Q: The target is Small auxin-up RNA, a protein from Pentapetalae: MPKKVEFEGRKIAPRGHFVVYVGIEMKRFVVPLSFLKNPLFRQLLDKAAEEYGFDNTTRITLPCDEATFHSLIAILSK

The starting antibody Fv, with each chain numbered sequentially, is: VH: EVQLVQSGAEVKKPGESLKISCKGSGYTYTSHYIGWVRQMPGKGLEWMGIILISRSRIRYSPSFQGQVTISADKSITTAYLQWSSLKASDTAMYYCARLTNLFFSYFDHWGQGTLVTVSS VL: DIVMTQTPLSSPVTLGQPASISCRSSQSLLSQLEEYMLYWLQQRPGQPPRLLIYEASKRYSGVPDRFSGSGAGTDFTLKISRVEAEDVGVYYCMQDLNAPLTFGGGTKVEIK

This is the structural model for those sequences.
């Protein structure tokens, strides 16, 4: 292999979790699947699908900045 | 109460143009995807493409890319399927169906179908 | 493209007896959200398709409990525990993991 195909530095999410990317820097976050039960988080995923595409195999990019995302996580973690 | 109402049956000759419609009602349009599905006489289902009505974002099946045009009018929650020049092989039943969004999508509501007959 | 293969092509069934329909995909249908993106549709004669089962095993609203879906990976099954006259029609599996969305070839259920 002429280059690193294994994508060094990229970690697979643990079972029961999935990966999202947030903000201009595309910062990687691992979030629990339990967030899918929350209507606010589902609305954010709906918006991501509207902005970025139709495939369930592509990277999930959320259409919000990091500050907004951290606020959402704080709400969901209570 | 969610309804997808399609335009009526069409009888056409090869070479003619056609635009058929699918009007949605009874739901919010924040995740408003409409897919088009072809069923040739006596055959199974074929996905033609999908449109996000709110942004007119379209994904075609490779088999139908360049063969049809999918479009929408957001103000009346209507999706369209259009041919510039029909062929006899376009004779089929055409369905529209709603998807809620890509991550939790399922064709949960279907239109009644539009029969298109193309014959000389 | 993900190829969906259904068996059998036709399933003649005695009224009140069970029916079982198989769907096999050319690759795993597990999404990054840990759901199987496999769906079952019913098309009664002269009618549009309707959704029966979503995410491999979840029954859609209003679908009788005699319909059940199961499976994982690439192998999925739709079962009708006791076939009724209204169950006559063609059943399709479908995947929406990847575009293009693809359907199985269909299984015709009929009363013999």
């Amino acid at each position: 292999m002429p280059k690193k195909v294994e994508f060094e530095g990229r970690k697979i999410a643990p079972r029961g979790h999935f990966v999202v990317y947030v903000g201009i820097e595309m910062k990687r976050f691992v979030v629990p699947l339990s967030f899918l039960k929350n209507p606010l988080f589902r609305q954010l995923l709906d918006k991501a699908a509207e902005e970025y595409g139709f495939d369930n195999t592509t990277r999930i990019t959320l259409p919000c900045d990091e500050a907004t995302f951290h606020s959402l996580i704080a709400i969901l973690s209570k | 109460e969610v309804q997808l109402v399609q335009s009526g049956a069409e009888v056409k000759k090869p070479g003619e143009s056609l635009k058929i419609s699918c009007k949605g009602s009874g739901y919010t349009y924040t995740s408003h995807y409409i897919g088009w599905v072809r069923q040739m006489p006596g055959k199974g289902l074929e996905w033609m493409g999908i449109i996000l009505i709110s942004r007119s974002r379209i994904r075609y099946s490779p088999s139908f890319q360049g063969q049809v045009t999918i479009s929408a009018d957001k103000s009346i929650t209507t999706a369209y399927l259009q041919w510039s020049s029909l062929k006899a092989s376009d004779t089929a039943m055409y369905y529209c169906a709603r998807l809620t969004n890509l991550f939790f999508s399922y064709f949960d509501h279907w239109g009644q179908g539009t029969l298109v007959t193309v014959s000389s | 493209d993900i190829v969906m293969t259904q068996t059998p092509l036709s399933s003649p069934v005695t009224l009140g007896q069970p029916a079982s329909i198989s769907c096999r995909s050319s690759q795993s249908l597990l999404s990054q959200l840990e759901e199987y993106m496999l769906y079952w549709l019913q098309q009664r004669p002269g009618q549009p398709p309707r959704l029966l089962i979503y995410e491999a095993s979840k029954r859609y609203s209003g679908v009788p409990d005699r319909f059940s879906g199961s499976g994982a990976g690439t192998d999925f099954t739709l079962k009708i525990s006791r076939v009724e006259a209204e169950d006559v029609g063609v059943y399709y599996c479908m995947q929406d993991l990847n575009a293009p969305l693809t359907f199985g070839g269909g299984t015709k259920v009929e009363i013999k």

A: All structures and binding outcomes here are predictions, with no measured affinities behind them.

Q: What do heavy Y33V, heavy L102Y and light S31T do?

A: This mutant scores far below the starting design, our baseline. Originally, heavy Y33 hydrogen-bonds to the target's A49 backbone and joins heavy L102 against target F54, while light S31 has no steady contact. Valine cannot make that bond, but the mutant's pose is too uncertain to establish a cause.

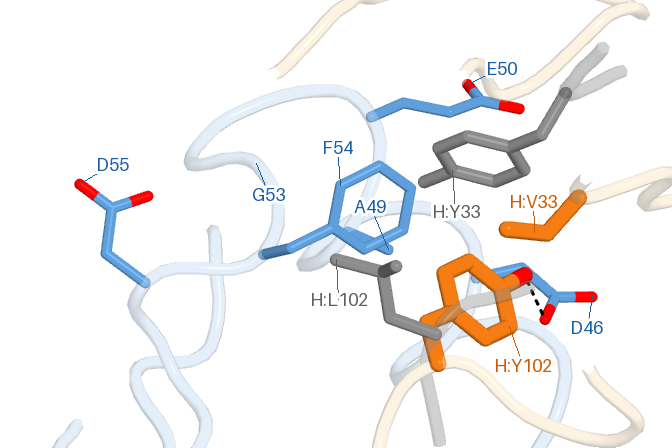
Heavy L102Y and Y33V, with old side chains gray, new ones orange, and target residues including A49 and F54 blue. Only one of the repeated predictions is pictured each time, with dashes for its possible hydrogen bonds; the text follows the consensus of the predictions, so the two can differ.

Q: How about heavy I53L with R57H?

A: The pair is computed to be unfavorable. Heavy R57 bonds to the backbone of target E50 and E51 and leans on F54, whereas heavy I53 has no stable partner. Neither replacement can be placed reliably.

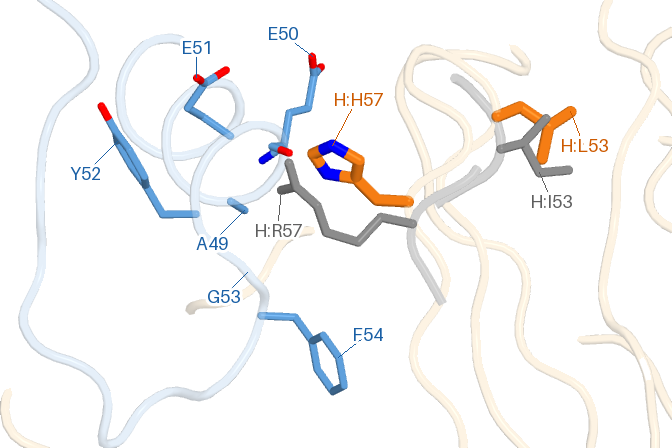
Heavy R57H and I53L beside target E50, E51 and F54.

Q: And heavy T30K, L102H and F104D?

A: They are predicted to weaken binding. Heavy T30 only grazes the target, but heavy L102 covers target A49 and F54, and heavy F104 meets target L36, R42 and L45. Polar replacements plausibly suit these largely greasy surfaces poorly, though the new arrangement is unresolved.

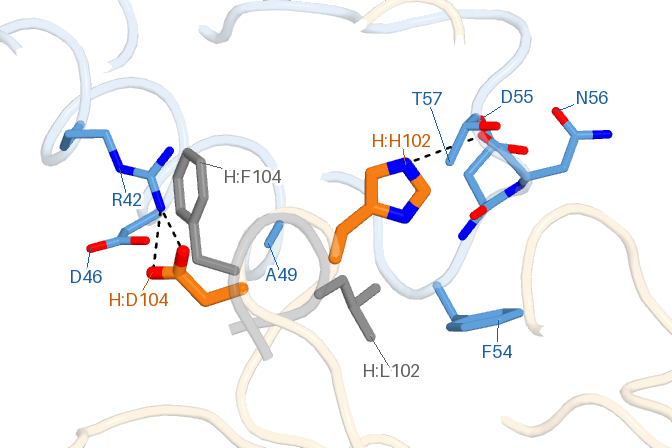
Heavy L102H and F104D near target R42, A49 and F54.

Q: What happens with heavy R55H, heavy R57Y and light L97H?

A: The modelled interface deteriorates sharply. The substitutions remove heavy R55, which forms a salt bridge with target E51, and the backbone-binding heavy R57; light L97 merely brushes target T57. Losing positive charge beside glutamates may hurt, but no dependable pose emerges.

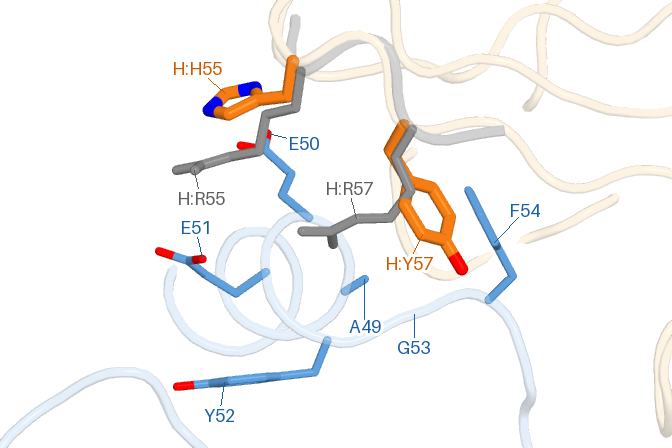
Heavy R57Y and R55H, overlaid on the earlier pose, near target E50 and E51.

Q: What of heavy I50V, R55Y and F104L?

A: This mutant is much inferior by the score. It shrinks heavy I50 beside target F54 and heavy F104 beside target L36 and L45, and removes the charge paired with target E51. Looser packing could contribute, although the new contacts are uncertain.

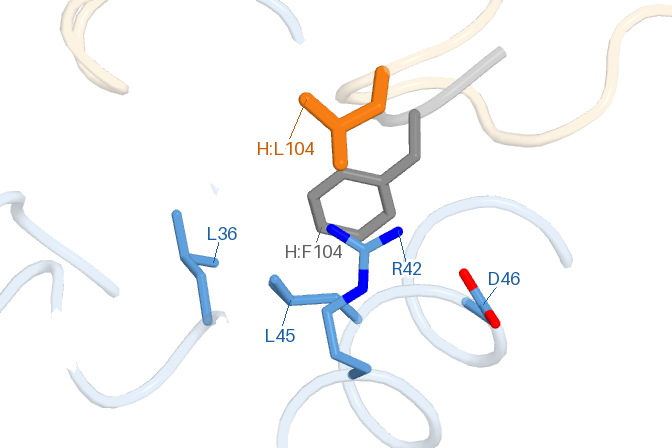
Heavy F104L with target L36, R42, L45 and D46.

Q: How do heavy R57Y, light L33D and light D96N fare?

A: They score far below the baseline. Light L33 sits against target F18, L33 and L36, where burying aspartate would probably be costly. Heavy R57 is also replaced, as is light D96, which has no steady contact. Without a trustworthy pose, the explanation stays tentative.

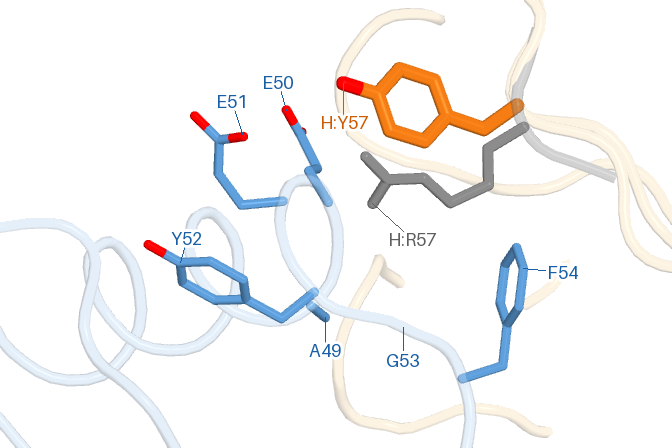
Heavy R57Y, superimposed on the earlier pose, beside target E50, E51 and F54.

Q: What about heavy R57H, heavy N101S and light L33F?

A: The modelled interface improves greatly, and this mutant becomes the baseline. Light F33 keeps leucine's contacts and also reaches target I60, suggesting that the ring fills the hydrophobic patch better. Heavy H57 rests on target G53 and F54, without arginine's backbone bonds here, and heavy S101 preserves the hydrogen bond to target D46. Elsewhere, heavy S31 gains a bond to target E50 and heavy F103 meets target T57. No substitution earns sole credit, and heavy R57H was earlier part of an unfavorable pair.

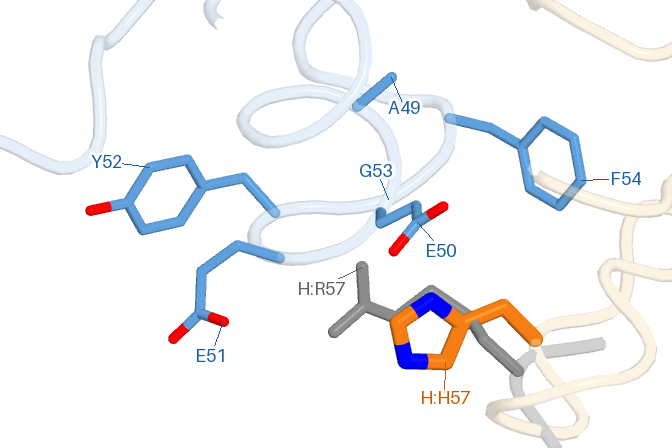
Heavy R57H alongside target E50, G53 and F54.

Q: And heavy I58T with light E34G?

A: Binding is predicted to weaken greatly. Heavy I58 hardly touches the target, but light E34 bonds to the target's G16 backbone and lies against target L33. Glycine has no side chain for either job and may loosen the loop, though the resulting pose is unclear.

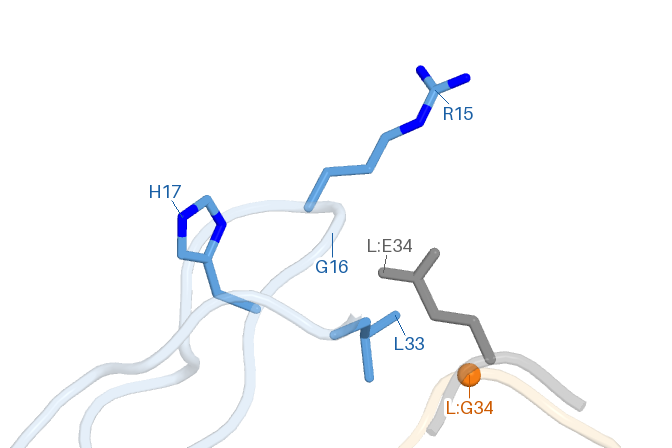
Light E34G near target G16 and L33.

Q: What comes of heavy L102I with light P100L?

A: This mutant scores above the baseline, so both substitutions carry forward. Heavy I102 retains target F54 and T57 but gives up A49. Neither residue at light 100 steadily contacts the target, yet nearby light N98 now meets target T58. A loop adjustment is possible; the contacts alone don't explain the gain.

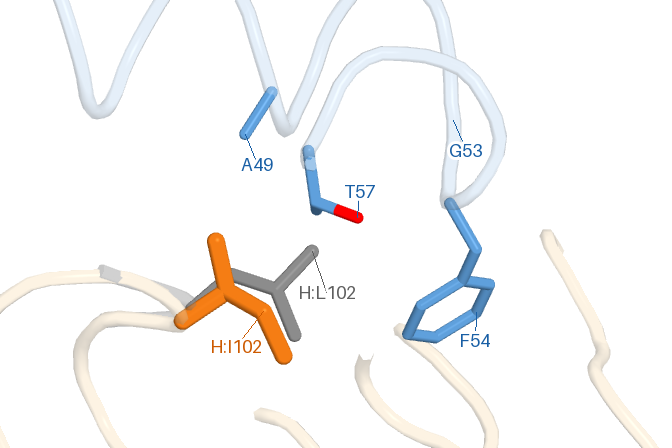
Heavy L102I among target A49, F54 and T57.

Q: How about heavy R55K, heavy I102P and light F33L?

A: They are computed to be strongly unfavorable. Heavy K55 loses the salt bridge to target E51 despite keeping its charge, heavy P102 trades target F54 and T57 for A49, and light L33 lets go of target L33 and I60. The bonds from heavy S31 and H57 to target E50 also vanish, suggesting widespread loosening.

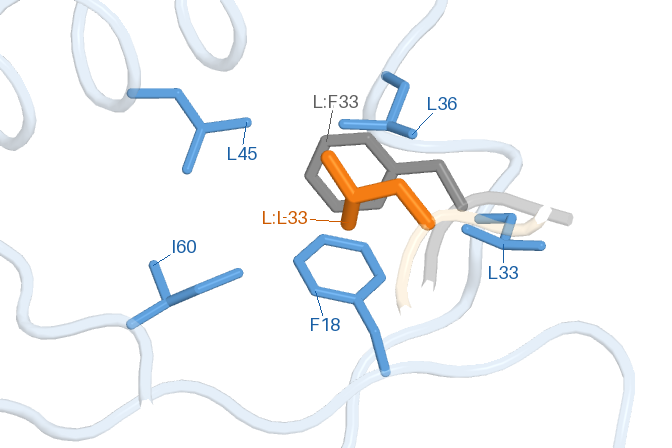
Light F33L facing target F18, L33, L36 and I60.

Q: What do heavy S31R and R59H give?

A: The result is inferior by the score. Heavy R31 only skims target E50, where serine made a hydrogen bond. Heavy H59 stays against target F54 but lacks arginine's salt bridge to D55. Placement of charge seems to matter on this acidic surface.

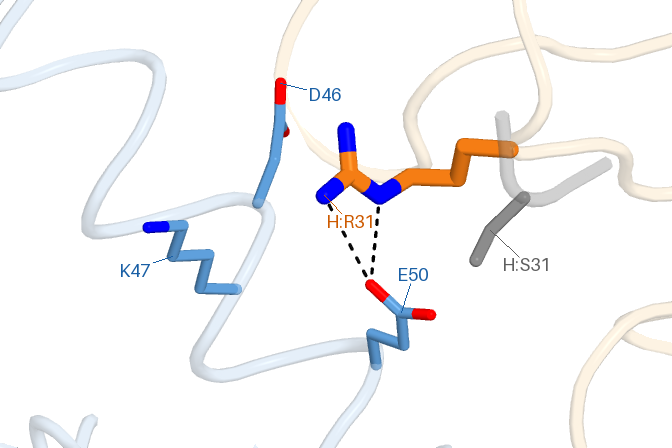
Heavy S31R near target D46, K47 and E50.

Q: And light F33P with E34R?

A: The modelled interface deteriorates severely. Proline removes the ring from the patch around target F18, and arginine reverses the charge that met the target's G16 backbone. Either could disrupt this loop's fit, but their placement is unreliable.

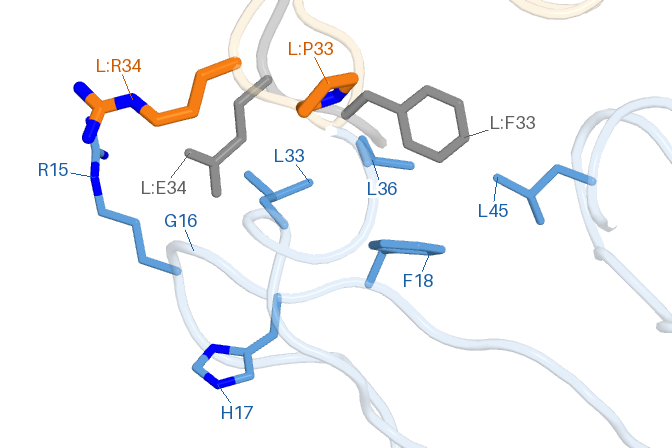
Light F33P and E34R, laid over the earlier pose, with target G16, F18 and L33.

Q: What happens with heavy H57R and light F33I?

A: The mutant scores far below the baseline. Heavy R57 matches the backbone bonds to target E50 and E51 that histidine makes in this baseline, but loses target G53. Light I33 misses target I60, so hydrophobicity alone may not suffice. The links from heavy S31, R59 and S101 to target E50, D55 and D46 also disappear.

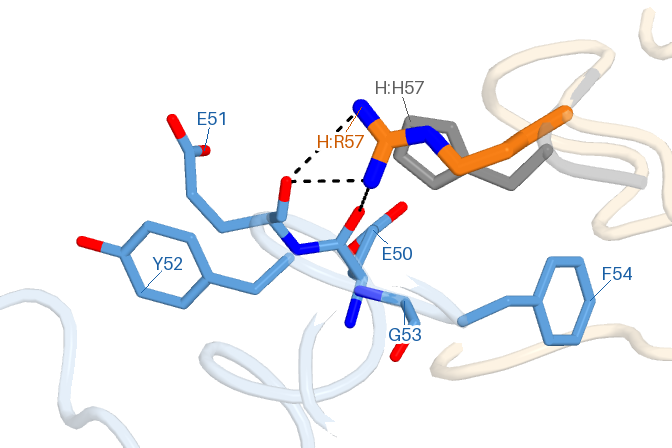
Heavy H57R next to target E50, E51, G53 and F54.

Q: What of heavy I102G with light E35K?

A: They are predicted to weaken binding substantially. Glycine gives up isoleucine's packing against target F54 and T57, and heavy F103 loses target T57 too, perhaps because the loop is floppier. Light 35 has no steady contact either way, though its charge reversal could contribute.

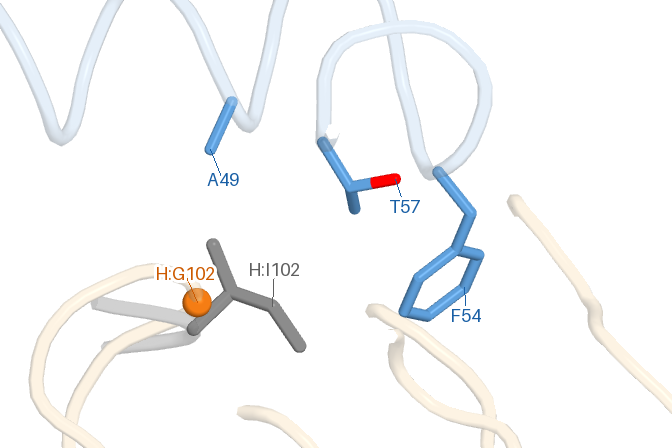
Heavy I102G beside target A49, F54 and T57.

Q: How do heavy S31N, R59G and S101I fare?

A: By the score, they are far inferior. The baseline residues engage target E50, D55 and D46, respectively. The mutant cannot be positioned with confidence, but glycine offers no salt bridge and isoleucine no side-chain hydrogen bond, which probably matters.

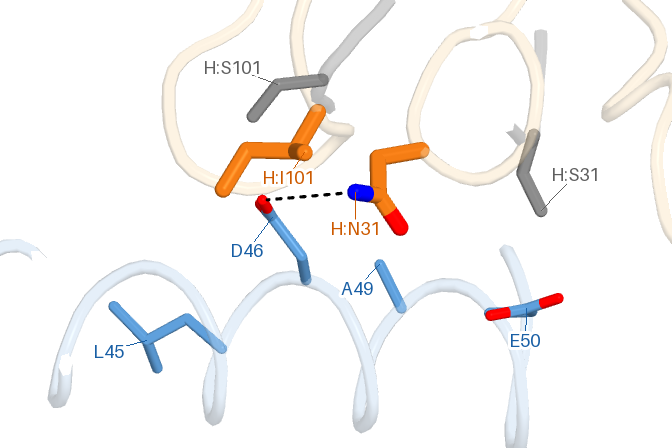
Heavy S31N and S101I near target D46 and E50.

Q: And heavy S31Y, heavy R55Y and light E34H?

A: The combination is computed to be highly unfavorable. Both tyrosines hydrogen-bond to target E50, and light H34 shifts from target G16 and L33 to the stretch from I12 to R15. These contacts apparently fail to offset losses that include the salt bridge to target E51 and heavy S101's bond to target D46.

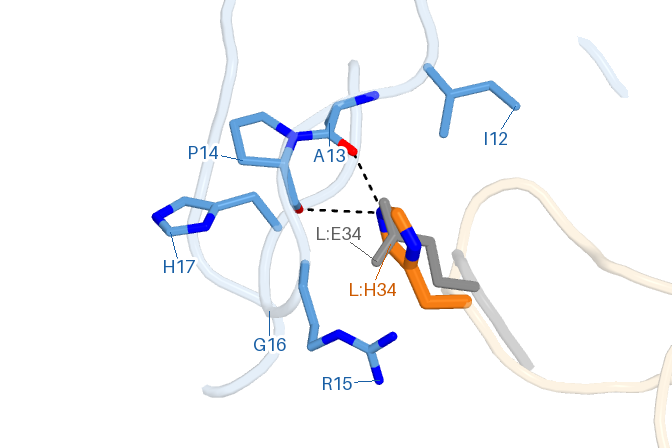
Light E34H, with the old binder overlaid on the new pose, along target I12 to H17.

Q: What about heavy H57R, heavy S101N and light F33L?

A: These reversions score far below the baseline. Heavy R57 moves to target Y52 and D55, while heavy R59 loses its own bridge to target D55. Heavy N101 still bonds to target D46, but light L33 falls short of target I60. This supports the earlier trio as a group, without separating its members.

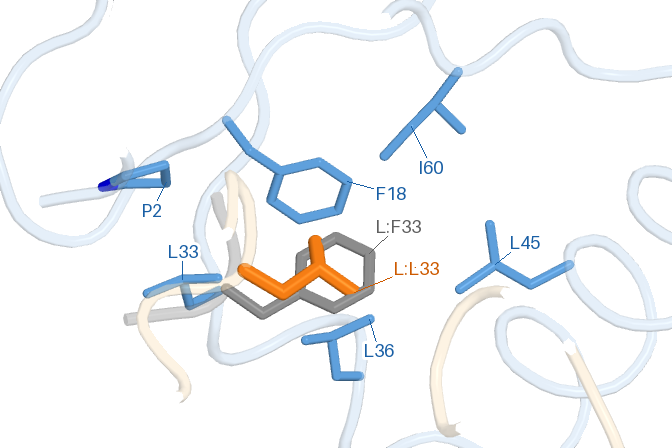
Light F33L amid target F18, L33, L36 and I60.

Q: What do heavy I58K and S101K do?

A: The modelled interface deteriorates. Heavy K58, like isoleucine, scarcely reaches target F54. Heavy K101 replaces serine's hydrogen bond with a salt bridge to target D46, while heavy F104 loses contact with that aspartate. Crowding or the cost of stripping water from lysine might outweigh the bridge.

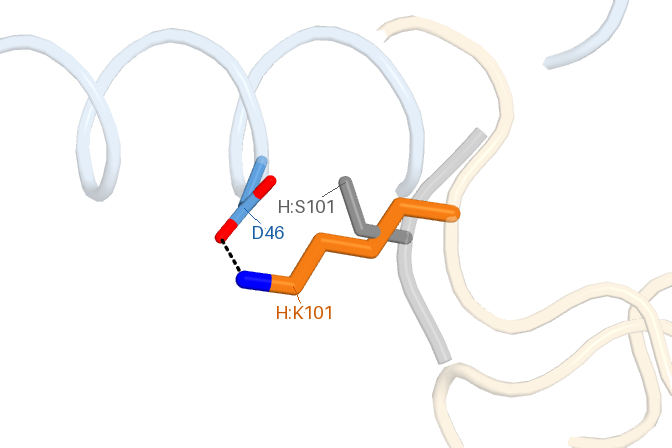
Heavy S101K with target D46.

Q: Which design scores best overall?

A: It carries heavy R57H, N101S and L102I with light L33F and P100L, scores far above the start, and has a confidently predicted interface: VH: EVQLVQSGAEVKKPGESLKISCKGSGYTYTSHYIGWVRQMPGKGLEWMGIILISRSHIRYSPSFQGQVTISADKSITTAYLQWSSLKASDTAMYYCARLTSIFFSYFDHWGQGTLVTVSS VL: DIVMTQTPLSSPVTLGQPASISCRSSQSLLSQFEEYMLYWLQQRPGQPPRLLIYEASKRYSGVPDRFSGSGAGTDFTLKISRVEAEDVGVYYCMQDLNALLTFGGGTKVEIK

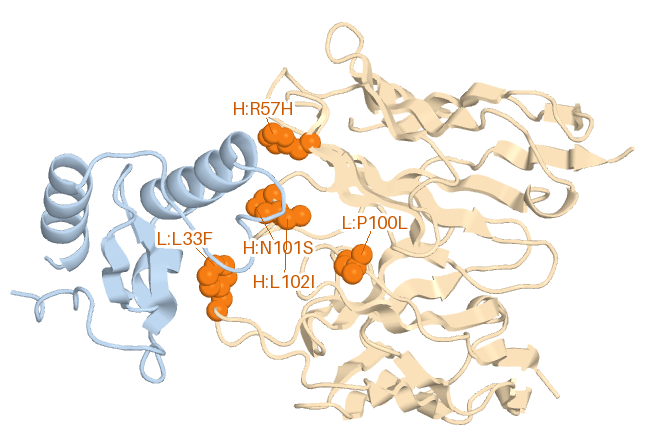
The final complex, with the target pale blue, the binder pale orange and side chains that differ from the start as orange spheres.

Q: What does this target want from a binder?

A: The predictions favor well-filled hydrophobic patches. That means phenylalanine at light 33 against target F18, L33, L36 and I60, heavy F103 and F104 around target L45, and heavy Y33, I50, H57 and I102 around target F54.

They also favor closely matched polar partners: small hydroxyl side chains at heavy 31 and 101 for target E50 and D46, arginines at heavy 55 and 59 for target E51 and D55, and light E34 for the target's G16 backbone.

They disfavor putting charge, glycine or proline at the hydrophobic positions, enlarging those serines, or replacing those arginines. Because every mutant combines substitutions, each single-position preference remains an inference.